The surface covered by the binder lay mainly on the helices of a DUF3813 domain-containing protein from Aneurinibacillus and was largely polar, with a few hydrophobic side chains among its amides and charges. The binder, a 92-residue minibinder, met it chiefly through its second and third helices.

Target sequence: MRNQLVQDAQQSLNNAFQAVSQLEGTPNEKQVMNSARNAMEHARRAIEQVRSHGEEQTVDEMERQIEQLQARFESAQDDSAKHIN

Starting binder sequence: SEEFAELFAGISEEIAEKAEKIAAELFSDEQLDELKEFLASQINAAAQVKNLKAAREQLESQLRIFFLKLLEDEDSEEEKKEKSAAIVKAFQ

A model of the two together, with the target as the first chain:
Amino acid sequence: MRNQLVQDAQQSLNNAFQAVSQLEGTPNEKQVMNSARNAMEHARRAIEQVRSHGEEQTVDEMERQIEQLQARFESAQDDSAKHIN
Amino acid sequence: SEEFAELFAGISEEIAEKAEKIAAELFSDEQLDELKEFLASQINAAAQVKNLKAAREQLESQLRIFFLKLLEDEDSEEEKKEKSAAIVKAFQ
């Protein structure tokens, strides 16, 4: 159970990394933004499953990664809104 | 593209060598074999990203999780703290 939960969370994090990276490349696309938001939400739920079964240091690293992705998501949204010169 | 494949092959080889060295120094031979299988899987996954910066970050992020999970079975809190910091720094 623990190993499967960690593997599921790792796959969810990979999906979130890829979706946020796509958003950074195409920040004006609503479908890309929604995909990134959904992927991060899915990863957060997967990480919470790992937390409920222990693995404190592993979960702390996963949460650091998701917070980094959140910051990148917000930065991509700010860049999309900046069309001023 | 051909250019991405060449550049990523170099980056992934560098990361894999670093990871194998860390595993050989800190973990058992069985855990080193587990790392090699994990590396092959994660390098293939990162190659699909088709963005060099993102692929590198994805691979390094997964290696931090892999090593921290292995480290949680260690007995000494002092060694866990030092090794955790080294792992995070090595794959920042």

All structures were computed, as was every judgement of whether a mutation helped, harmed or preserved binding; nothing was measured. Each design was compared with the template, the best design up to that point.

## Design 1: position 65

Threonine in place of the binder's Ile65 was predicted to weaken binding greatly. On helix 3, isoleucine had packed against the target's Gln10, Met62 and Gln65, whereas the mutant could not be placed reliably. The smaller, more polar threonine probably filled this patch poorly.

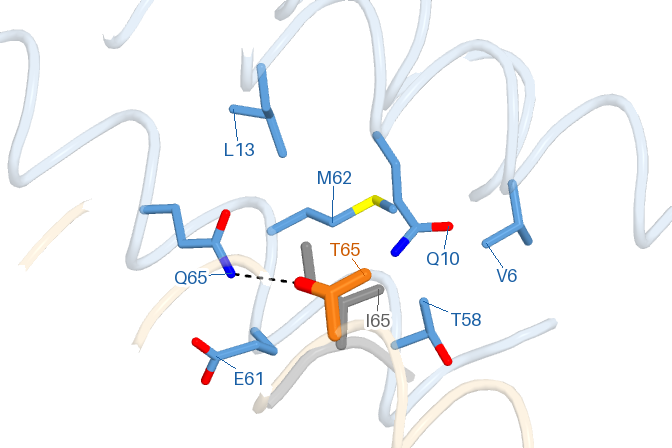
Threonine (orange) in place of Ile65 (gray), with target residues in blue, including Gln10, Met62 and Gln65. Here and below, any dashes link polar atoms that lie close in one sampled model; the text goes by what most predictions agree on, which may be fewer bonds.

## Design 2: position 80

With arginine in place of Lys80, on helix 4, the binder likely ranked alongside the template. Lysine had grazed the target's Gln57; arginine kept the charge and packed against that residue, without evident benefit.

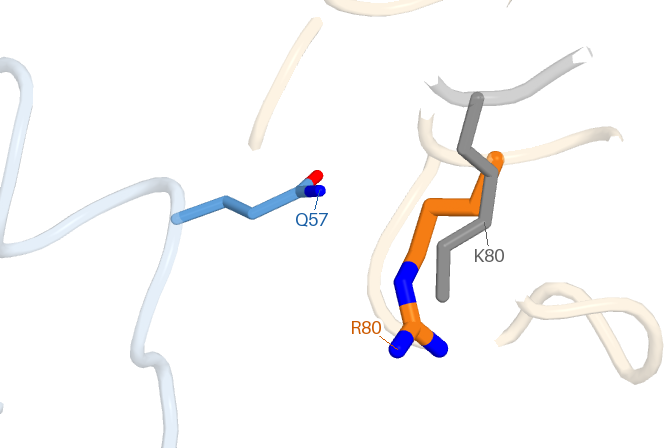
Arginine in place of Lys80, beside target Gln57.

## Design 3: position 62

Modelled binding moved sharply downward with tyrosine in place of Gln62. This helix 3 glutamine had packed against and hydrogen-bonded to the target's Gln10 and Asn14, also engaging the Gln10 backbone. The mutant's pose was uncertain, but a bulky ring presumably could not reproduce the amide's bonds.

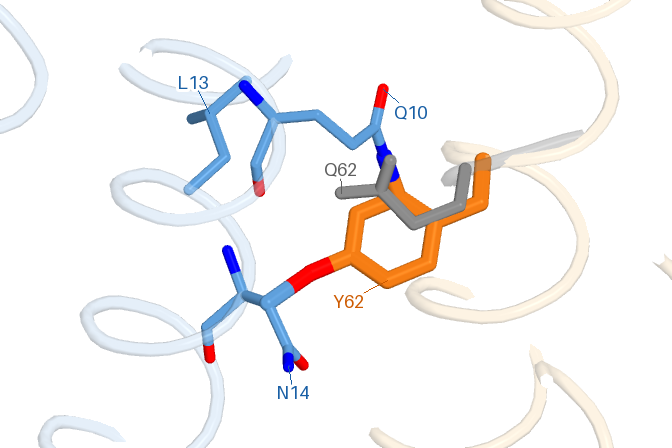
Tyrosine in place of Gln62, with target Gln10, Leu13 and Asn14.

## Design 4: position 62

Leucine in place of Gln62 left a weaker predicted binder, again without a dependable pose. Leucine is near glutamine in size, but its side chain cannot form hydrogen bonds, suggesting that the target's Gln10 and Asn14 needed a polar partner.

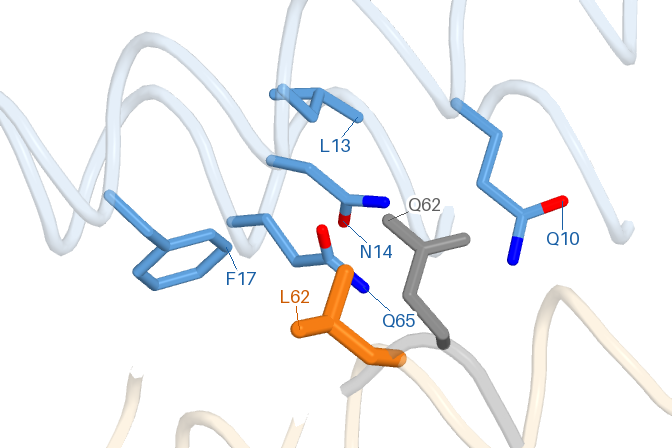
Leucine in place of Gln62, with target residues including Gln10 and Asn14.

## Design 5: position 45

Once glycine was introduced in place of Ala45, predicted binding became neither tighter nor weaker. Both residues only brushed the target's Gln18 from helix 2, so the methyl group apparently contributed little.

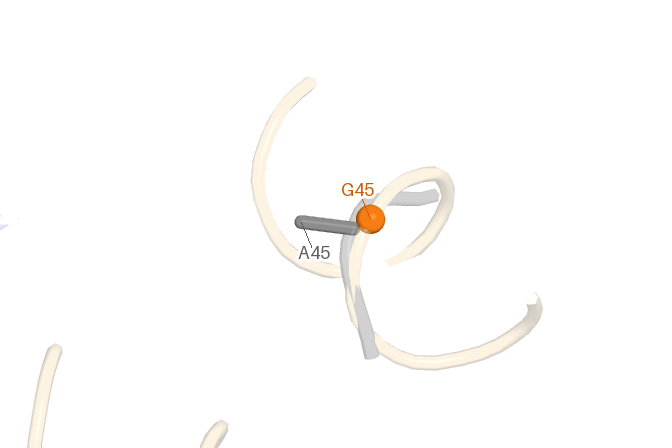
Glycine in place of Ala45, with no target residue near enough to draw.

## Design 6: position 38

Lysine in place of Phe38, on helix 2, weakened computed binding. The ring had rested on the target's Gln10, and the mutant gave no trustworthy pose. A positive charge may have been unwelcome here.

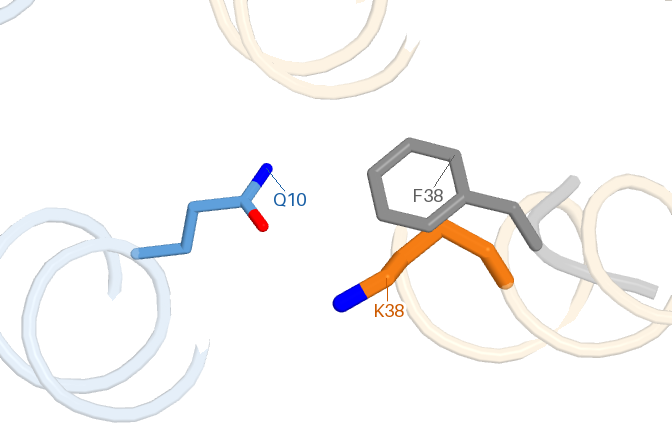
Lysine in place of Phe38, beside target Gln10.

## Design 7: position 61

With leucine in place of Ser61, the design was expected to bind less well than the template. The helix 3 serine had packed against the target's Phe17 and Gln65, with a backbone hydrogen bond to the latter. Leucine left the pose unresolved, perhaps because it crowded this close approach.

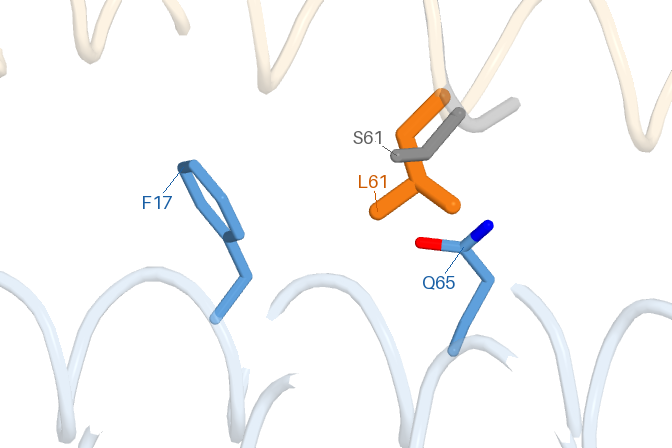
Leucine in place of Ser61, with target Phe17 and Gln65.

## Design 8: position 58

In the model, tyrosine in place of Gln58 moved binding downward. Glutamine had packed from helix 3 against the target's Asn14, and no reliable arrangement emerged for tyrosine. The site may have favored a flexible amide over a rigid ring.

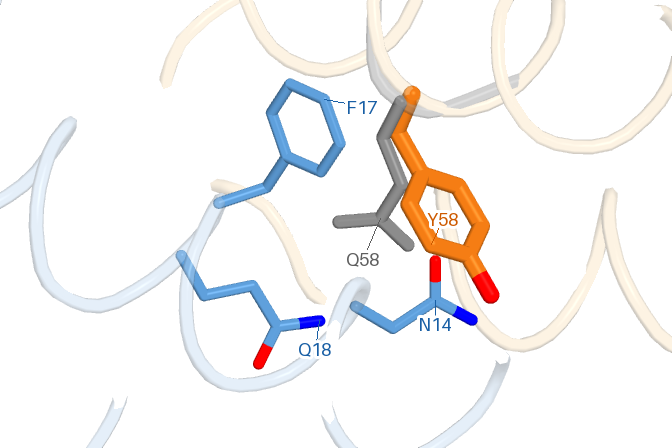
Tyrosine in place of Gln58, laid onto the template's pose, with target Asn14, Phe17 and Gln18.

## Design 9: position 69

Tyrosine in place of Lys69, on helix 3, produced a far stronger predicted binder. Lysine had packed against the target's Asn3 and Val6 and hydrogen-bonded to Asn3, with a backbone hydrogen bond to Thr58. Tyrosine packed against Arg2, Val6 and Glu55 and bonded to the Asn3 backbone, while the binder's Phe38 switched from target Gln10 to Arg2. A broad ring with a polar tip plausibly suited these loop residues, and it removed a positive charge near Arg2. This design became the template.

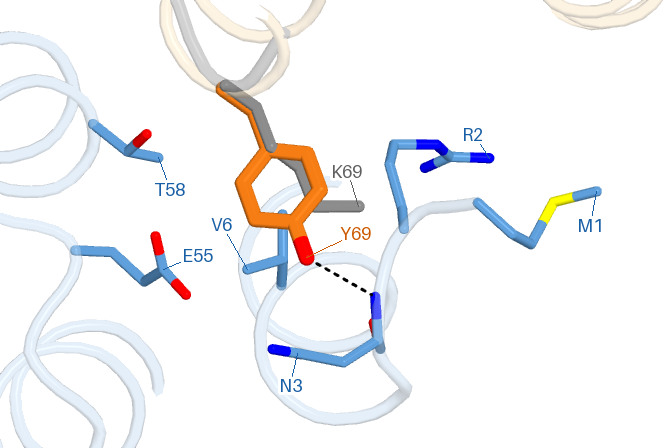
Tyrosine in place of Lys69, with target residues including Arg2, Asn3, Val6 and Glu55.

## Design 10: position 49

Once tyrosine stood in place of Val49, on helix 2, predicted binding became much weaker. Valine had only skimmed the target's Gln18; tyrosine packed against Phe17, Gln18 and Ser21 and hydrogen-bonded to the Gln18 backbone. However, the binder's Gln62 lost its bond to the target's Gln10 backbone, and its Gln58 exchanged packing on Asn14 for a hydrogen bond. The ring may have won local contacts by disturbing the central ones.

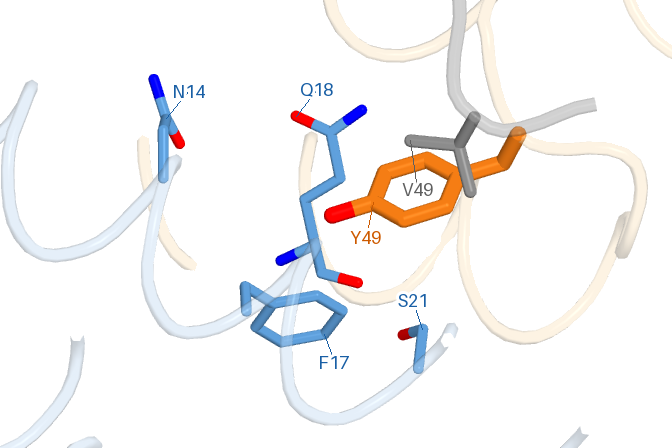
Tyrosine in place of Val49, with target Asn14, Phe17, Gln18 and Ser21.

## Design 11: position 38

Glutamine in place of Phe38 left computed binding essentially as it was. Packing on the target's Arg2 gave way to a slight touch on Gln10. Elsewhere, the binder's Asp73 formed a salt bridge with Arg2 and its Gln58 hydrogen-bonded to Asn14, possibly compensating. The ring thus seemed dispensable in this template.

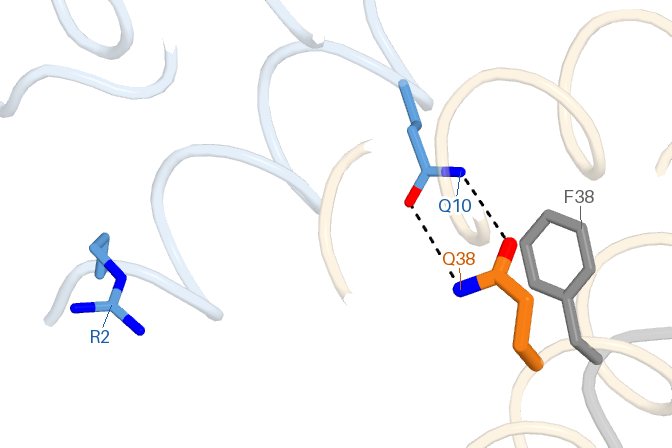
Glutamine in place of Phe38, with target Arg2 and Gln10.

## Design 12: position 58

With isoleucine in place of Gln58, predicted binding fell below the template's. Glutamine had packed against the target's Asn14 and Phe17, but isoleucine retained only Phe17. Together with the tyrosine result, this suggested that a flexible polar side chain suited Asn14 better.

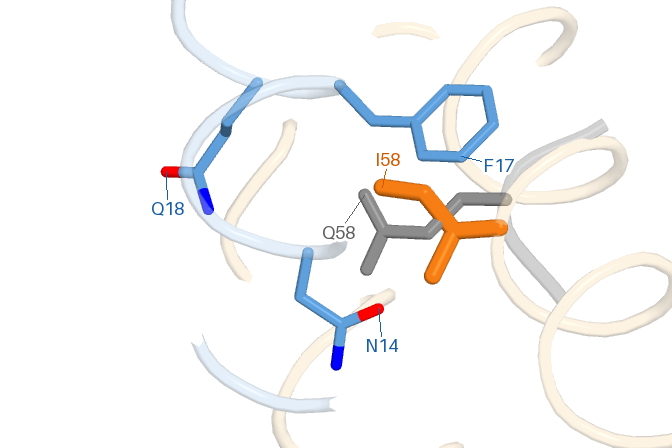
Isoleucine in place of Gln58, with target Asn14, Phe17 and Gln18.

## Design 13: position 31

Modelled binding moved upward with asparagine in place of Gln31, on helix 2. Neither residue touched the target consistently. The binder's Phe38 regained its packing on target Gln10, so the effect may have been indirect, but the contacts did not establish a cause. This design became the template, carrying Tyr69 forward.

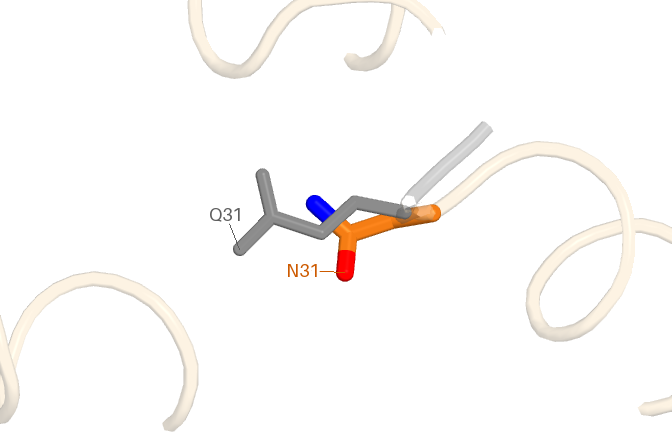
Asparagine in place of Gln31, with no target residue near enough to draw.

## Design 14: position 80

Glutamine in place of Lys80 left a weaker predicted binder, although it hydrogen-bonded to the target's Gln57, which lysine had scarcely reached. The contacts did not explain the loss. Since arginine had been tolerated, the positive charge may have mattered.

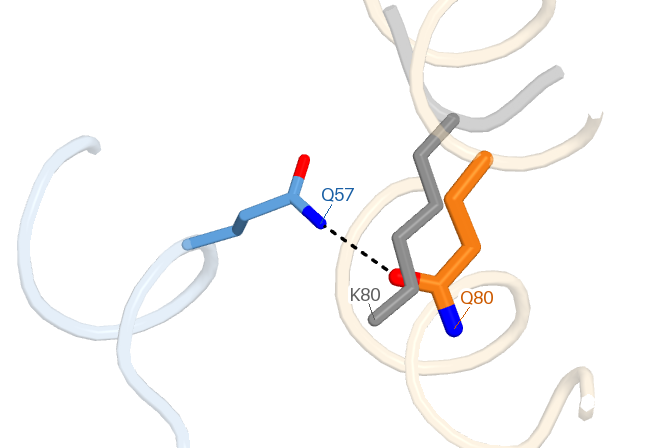
Glutamine in place of Lys80, beside target Gln57.

## Design 15: position 88

Once leucine was introduced in place of Val88, expected binding was neither tighter nor weaker. On helix 4, valine had made no lasting target contact, and the longer leucine just reached Glu61. The binder's Gln58 gained a hydrogen bond to target Asn14, to no apparent advantage.

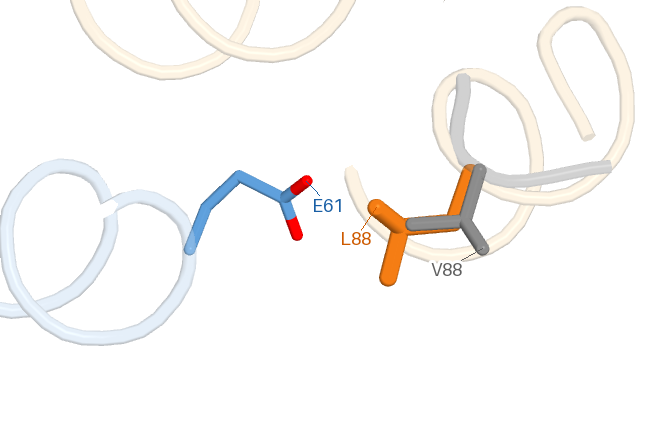
Leucine in place of Val88, beside target Glu61.

## Design 16: position 41

Threonine in place of Ser41, on helix 2, left predicted binding about the same. Neither small hydroxyl residue engaged the target steadily, although the bond from binder Gln58 to target Asn14 appeared again.

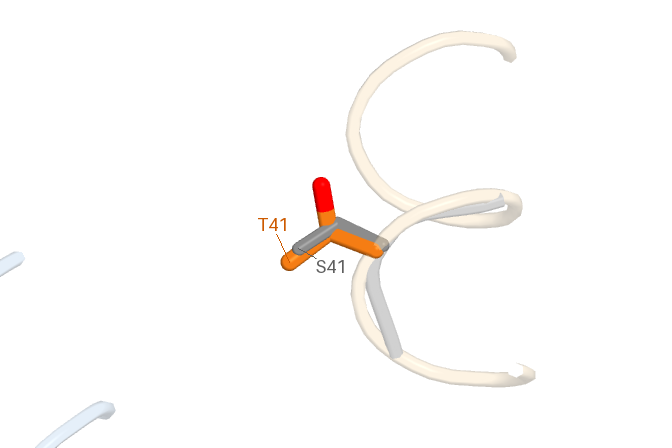
Threonine in place of Ser41, with no target residue near enough to draw.

## Design 17: position 61

With threonine in place of Ser61, the binder likely ranked below the template. Threonine still packed against and hydrogen-bonded to the target's Gln65, but lost serine's contact with Phe17, and the binder's Ile65 no longer packed on Gln65. As with leucine, extra bulk seemed to spoil a close fit.

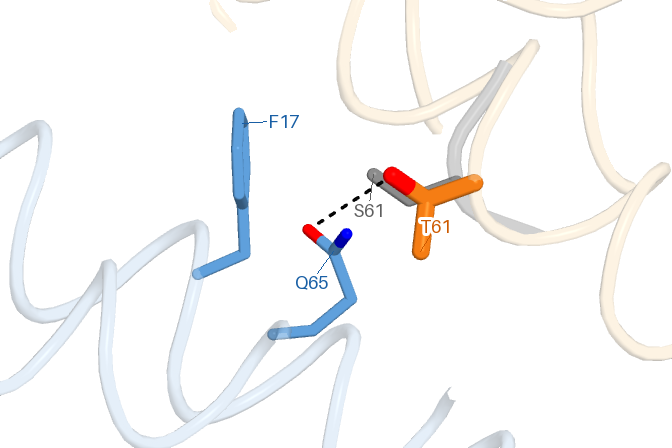
Threonine in place of Ser61, with target Phe17 and Gln65.

## Design 18: position 26

Modelled binding moved neither up nor down with phenylalanine in place of Leu26. This helix 1 position stayed hydrophobic and had no persistent target contact before or after.

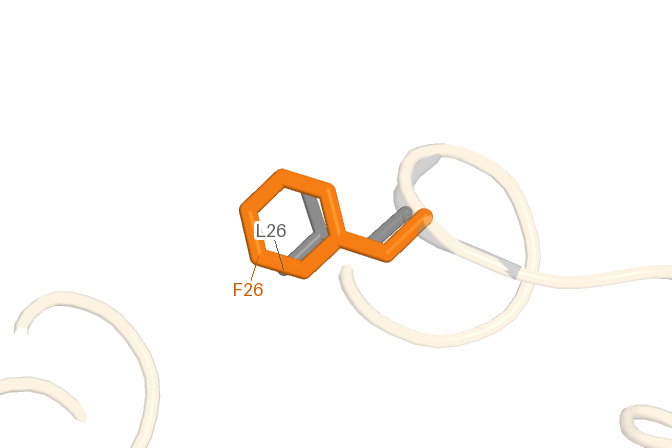
Phenylalanine in place of Leu26, with no target residue near enough to draw.

## Design 19: position 79

Lysine in place of Glu79 left an equally good predicted binder. The charge was reversed, but neither residue contacted the target steadily from helix 4, which probably accounted for the tolerance.

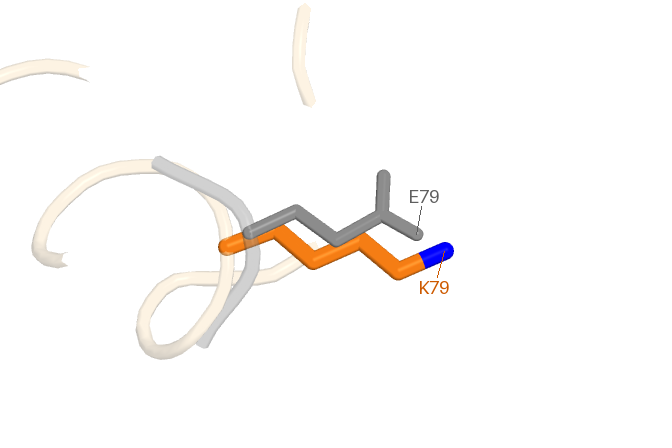
Lysine in place of Glu79, with no target residue near enough to draw.

## The resulting interface

The best design overall was design 13, with tyrosine in place of Lys69 and asparagine in place of Gln31. It was predicted to bind far better than the starting design, through a confidently modelled interface.

Final binder sequence: SEEFAELFAGISEEIAEKAEKIAAELFSDENLDELKEFLASQINAAAQVKNLKAAREQLESQLRIFFLYLLEDEDSEEEKKEKSAAIVKAFQ

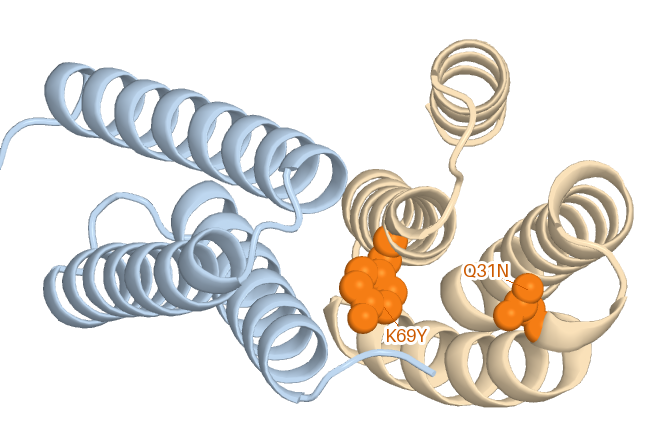
The final complex, with the target in pale blue, the binder in pale orange and the mutated side chains as orange spheres.

The predictions favored an interface carried by the binder's helix 3. They preferred a small serine at position 61 against the target's Phe17 and Gln65, a hydrogen-bonding glutamine at 62 against Gln10 and Asn14, and a hydrophobic isoleucine at 65 against Met62 and its neighbors. Glutamine was also favored at 58, beside Asn14, and tyrosine at 69, against Arg2, Asn3, Val6 and Glu55. Salt bridges from the binder's Glu34, Glu57 and Arg64 to the target's Arg2, Arg72 and Glu61, respectively, accompanied this core but were not tested by mutation.

Away from helix 3, the predictions favored asparagine at binder position 31, for unclear reasons, and lysine or arginine at 80, and accepted phenylalanine or glutamine at 38. They argued against lysine at 38, added bulk at 49 or 61, a smaller polar residue at 65, and aromatic or aliphatic replacements at 58 and 62. Additional contacts alone did not ensure better predicted binding, particularly when the central ones were disturbed.